A nanobody against thiol peroxidase

A phenylalanine on a short helix is the landmark of this site on thiol peroxidase, an enzyme that reduces peroxides. Serines precede it in the helix, and around it lie strands and loops rich in charged side chains. The binder is a nanobody, and both chains are numbered sequentially, without antibody numbering conventions.

Target: MKKISLLSLFLFGIMSYNSTFAQERVITRGVEVSTNGYMPEVGVMAPDFSATDKGMNEVSLSSFKGKKVVLNIFPSLDTPTCALSVRHFNADAASLENTVVLCVSKDLPFAQSRFCSTEGLDRVIPLSVFRSEDFEKNYGLVITEGPMRGLTTRAVIVIDETGKIIYRQLVKNVSEEPDYQKALERLK

Starting nanobody: QVQLVESGGGLVQAGDSLRLSCAASGRTFSIYAMAWFRQAPGKEREFVAAILLRYNVTYYADSVRGRFTISKDNAKNTVNLRMNSLKSEDTAIYYCAASVRRRFSNHDNEEEYDYWGQGTQVTVSS

All structures and effects described here come from a structural model and, though plausible, have not been verified by experiment.

At the outset, the nanobody's CDR2 meets that phenylalanine, F64, through L52 and Y55 and runs on toward the target's K67. CDR1 and CDR3 reach the target's S60, S62 and S63. Each step mutates the current lead, initially this starting design, and is judged against it.

Step 1, R101N in CDR3, is predicted to leave the stability of the complex about unchanged. Neither arginine nor asparagine holds a steady contact with the target, although the binder's V57 now touches F64. The mutation is not kept.

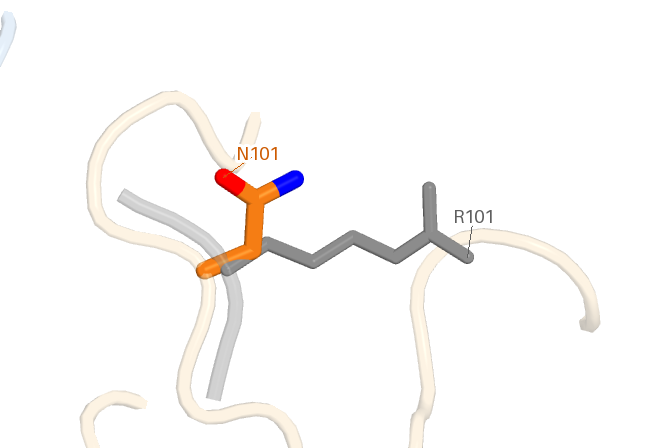
R101N, with no target residue near enough to draw; close-ups show the old side chain in gray, the new in orange and target residues in blue. The close-ups each come from a single predicted structure, whose polar contacts are dashed; only those that persist from model to model count as bonds in the text.

Step 2, L52I/R54L/F104Y, is predicted to destabilize the complex greatly. Isoleucine at 52 loses leucine's contact with the target's F64, L54 trades the target's N57 for K54, and Y104 only grazes the surface where F104 made a backbone hydrogen bond to S63. The pose shifts, taking the binder's Y55 off F64 too. Uncovering that ring may be costly, but no single mutation can be blamed.

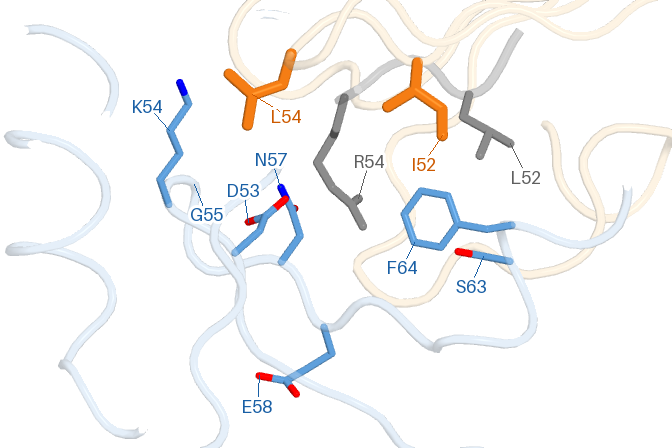
R54L and L52I beside the target's K54, N57 and F64.

In step 3, L52P/T58I, the model again predicts a large loss of stability. It cannot place this variant reliably, so the new contacts are unknown. In the lead, L52 rests against the target's F64 and the backbone of T58 bonds to its K67. Proline restricts the backbone and might distort CDR2, though its effect is not isolated.

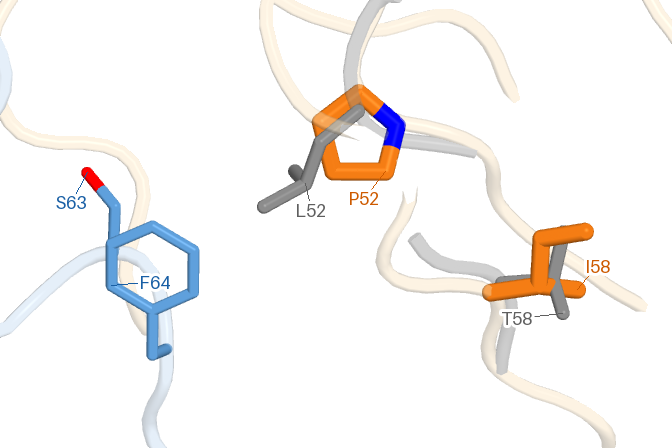
T58I and L52P near the target's S63 and F64, with the variant laid onto the earlier pose.

Y55K, step 4, is predicted to destabilize the complex severely and leaves no trustworthy pose. The tyrosine hydrogen-bonds to the target's D53 while lying against V59, F64 and I125. Lysine could in principle pair with the aspartate, but a flexible, charged chain is probably a poor substitute for a ring among these nonpolar neighbors.

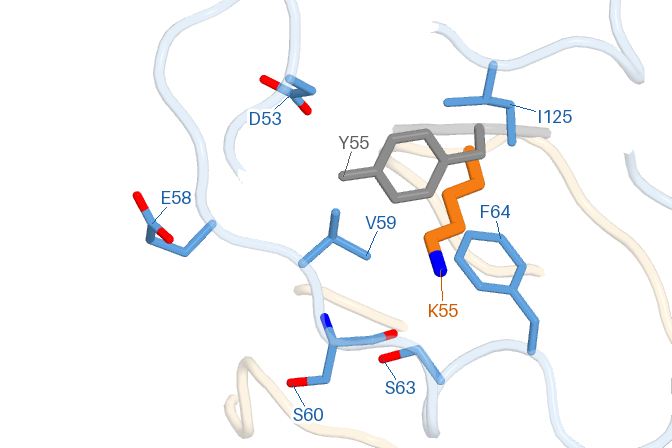
Y55K amid the target's D53, V59, F64 and I125, with the variant laid onto the earlier pose.

Step 5 makes L52Y alone, and the complex is predicted to be much less stable. No dependable binding mode emerges. Together with the isoleucine and proline variants, this suggests that the space beside the target's F64 suits leucine's particular shape.

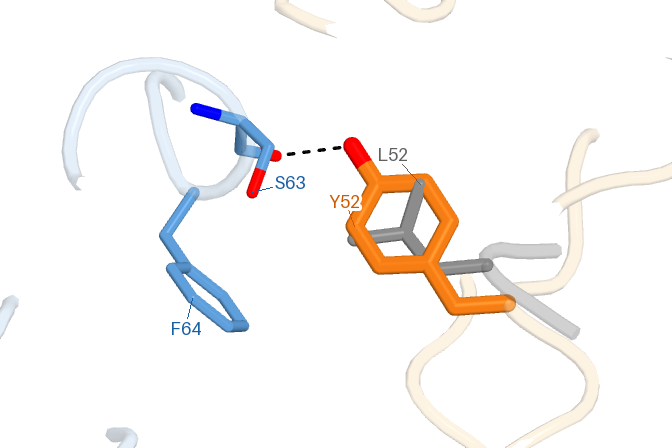
L52Y next to the target's S63 and F64.

Step 6, Y32V in CDR1, is predicted to stabilize the complex. The tyrosine touches and hydrogen-bonds to the target's S63, whereas valine makes no steady contact, so the contacts do not explain the gain. Perhaps removing the ring relieves crowding near the helix. This variant becomes the current lead.

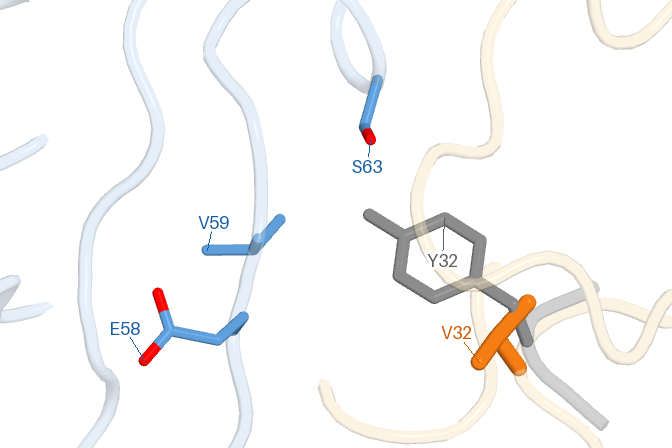
Y32V near the target's E58, V59 and S63.

With Y59W/R101N, step 7, the predicted complex gains stability. The binder's Y59, by now bonded to the backbone of the target's S63 and lying along G66 and K67, gives way to an indole that spans F64 and K67. N101 has no steady contact. As the pose shifts, the binder's Y55 leaves the target's V59 and F64 and pairs backbones with R123, while the binder's R54 moves from the target's N57 to the like-charged K54. Since R101N was neutral earlier, the broader aromatic face is the likelier cause. Both mutations are carried forward.

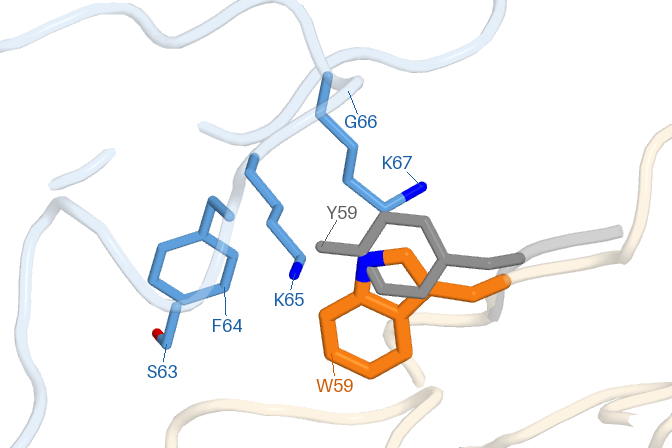
Y59W beside the target's F64, K65, G66 and K67.

Step 8, F104T in CDR3, is predicted to destabilize the complex sharply. Phenylalanine only brushes the target's E58 and S63, and threonine only S63. The pose moves, however, and the binder's Y55 loses its backbone bond to the target's R123. In this setting the ring may help position the nanobody while touching little itself.

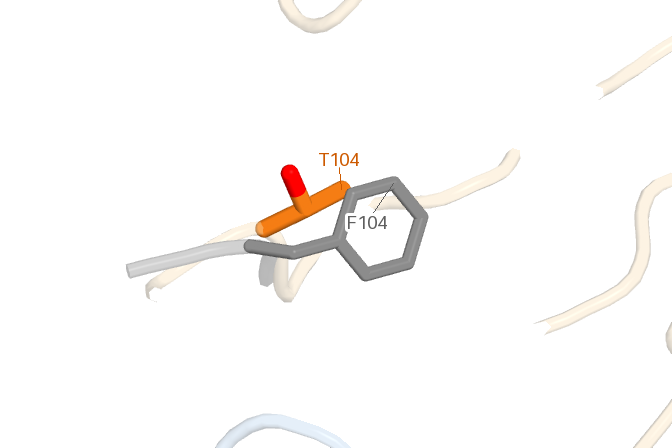
F104T, with the old binder laid onto the new pose and no target residue near enough to draw.

For step 9, R54A/N106G/N109D, the prediction is a far less stable complex. Alanine removes the charge clash with the target's K54, but also the contact with it. Positions 106 and 109 have no steady partners before or after. CDR2 loses its bonds from Y55 and N56 to the target's R123 and D122, which may account for the decline, though the responsible mutation is uncertain.

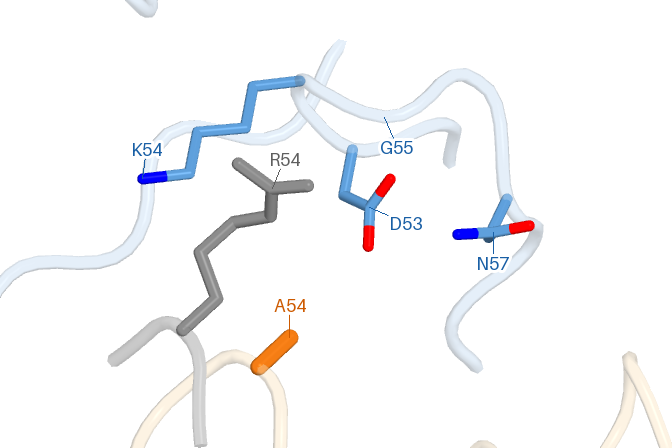
R54A near the target's D53, K54, G55 and N57.

Step 10, R103W/F104T/N109D, is predicted neither to stabilize nor to destabilize the complex appreciably. R103 merely leans on the target's E58, whereas W103 pairs its backbone with E58 and S60 and both touches and hydrogen-bonds to S63. T104 settles against E58 and S60, the binder's N101 pairs backbones with E58, and D109 has no steady partner. Lost contacts from the binder's V57 to the target's F64 and K67 may offset these gains. The lead is unchanged.

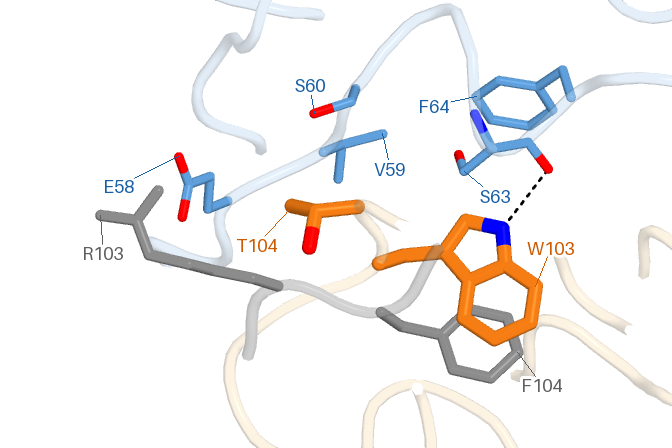
R103W and F104T along the target's E58, V59, S60 and S63.

R102G/S105K/H107E, step 11, is predicted to destabilize the complex. Glycine keeps the backbone pairing with the target's E58 but loses arginine's hydrogen bond to the G55 backbone. K105 gains a backbone bond to the target's S63, which E107, like the histidine before it, hardly reaches. A more flexible CDR3 is one possible cause.

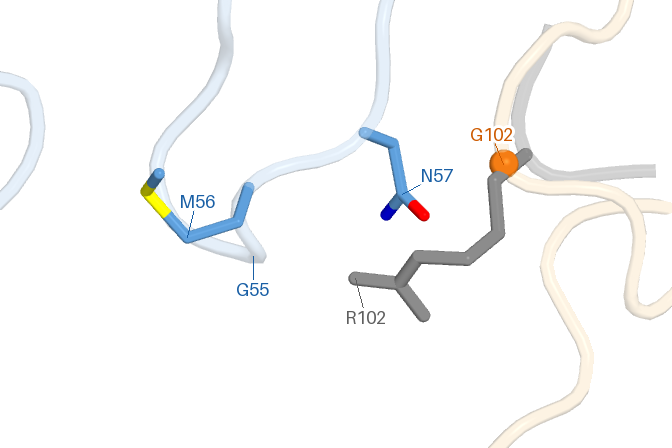
R102G near the target's G55, M56 and N57.

Step 12, N56F/R102F/D108M, brings a large predicted destabilization. Phenylalanine at 56 cannot reproduce asparagine's hydrogen bond to the target's D122. F102 leaves the target's G55 and E58 for the backbone of its E32, and position 108 has no steady contact either way. The nanobody adopts a different pose, perhaps because polar anchors in both loops disappear together.

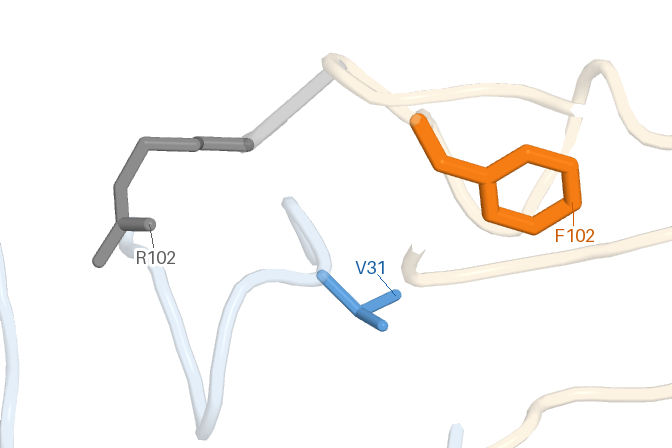
R102F near the target's V31, with the old binder laid onto the new pose.

Step 13, R103W/F104T/N106G, is predicted to stabilize the complex. As in step 10, W103 and N101 pair with the target's strand at E58 and S60, W103 engages S63, and the binder's V57 lets go of F64 and K67. Now T104 also makes a backbone bond to the target's S60, and W59 bonds to the backbone of its K65. G106 only skims the surface. The advantage over step 10 could come from glycine letting the loop settle, from retaining N109, or both. F104T, so costly alone, is evidently accommodated alongside W103. All three mutations enter the current lead.

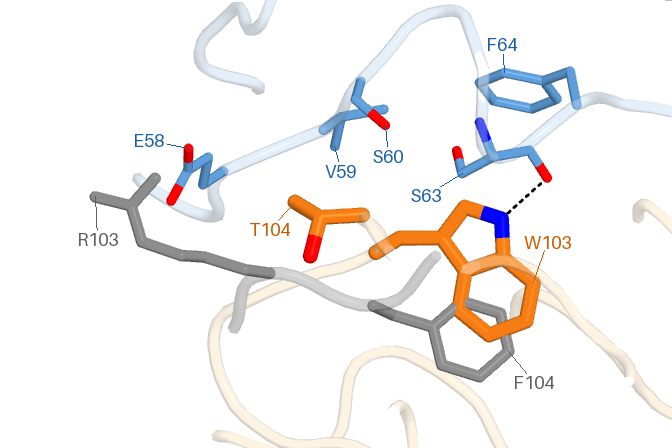
R103W and F104T against the target's E58, V59, S60 and S63.

In step 14, Y55W/T104H is predicted to destabilize the complex heavily. Tryptophan preserves the contacts with the target's D53, I125 and R123 but loses tyrosine's hydrogen bond to D53. Histidine still touches the target's S60, without threonine's backbone bond or its contact with E58. Either loss could matter.

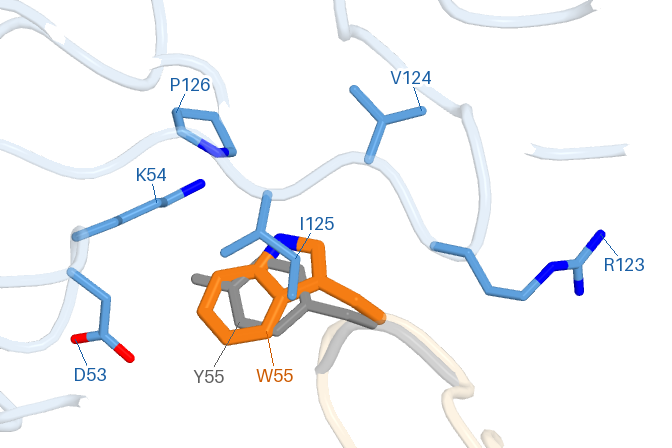
Y55W among the target's D53, R123, V124 and I125.

Step 15, W59Y/N101R/T104F, restores three starting residues and is predicted to make the complex far less stable. Y59 hydrogen-bonds along the target's backbone from S63 to K65 but gives up tryptophan's nonpolar contact with F64. R101 loses the pairing with the target's E58, and F104 leaves E58 while bonding to S60 and S63. The pose shifts, breaking the link from the binder's Y55 to the target's R123. New hydrogen bonds apparently do not compensate for the altered fit.

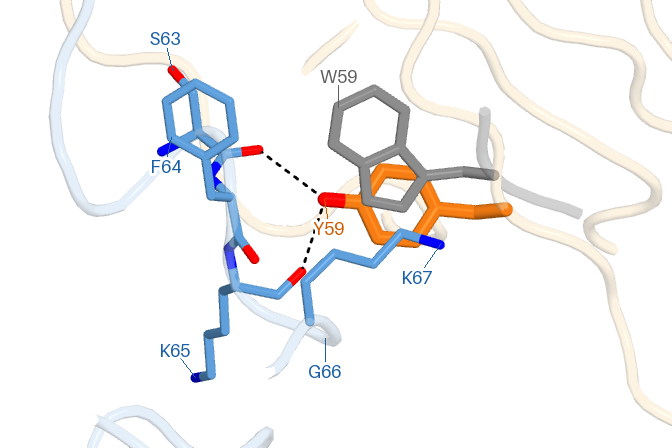
W59Y beside the target's S63, F64, K65 and K67.

The best design is that of step 13, Y32V/Y59W/R101N/R103W/F104T/N106G. Its interface is modelled with confidence, and its complex is predicted to be far more stable than the starting one.

Final nanobody: QVQLVESGGGLVQAGDSLRLSCAASGRTFSIVAMAWFRQAPGKEREFVAAILLRYNVTWYADSVRGRFTISKDNAKNTVNLRMNSLKSEDTAIYYCAASVNRWTSGHDNEEEYDYWGQGTQVTVSS

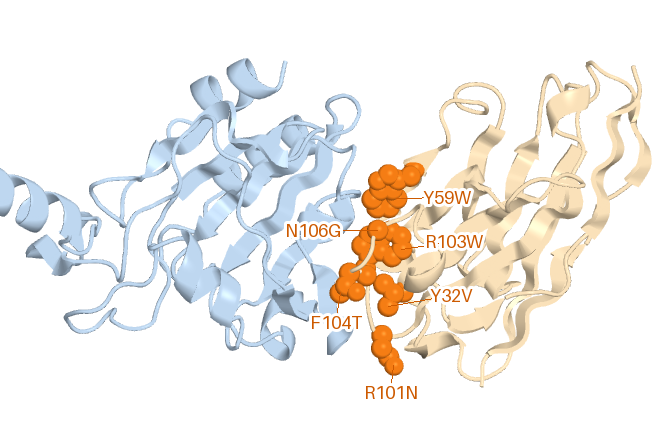
The final complex, with the target in pale blue, the binder in pale orange and side chains that differ from the start as orange spheres.

For this target, the predictions favor a CDR2 that covers F64 with leucine at 52 and tryptophan at 59, the latter also lying against the target's K67. They favor tyrosine at 55, whose ring meets the target's I125 and whose hydroxyl can bond to D53, and asparagine at 56 facing the target's D122. Arginine at 54 remains despite the target's nearby K54, since both variants replacing it fare poorly, albeit with other mutations present.

In CDR3, the predictions favor backbone pairing with the target's E58 and S60, achieved by N101, W103 and T104 in combination with G106, while the binder's D108 forms a salt bridge with the target's K65. In CDR1, the smaller valine is preferred to tyrosine at 32. The predictions argue against reshaping position 52, putting lysine at 55, or shrinking 104 without accompanying changes in its loop.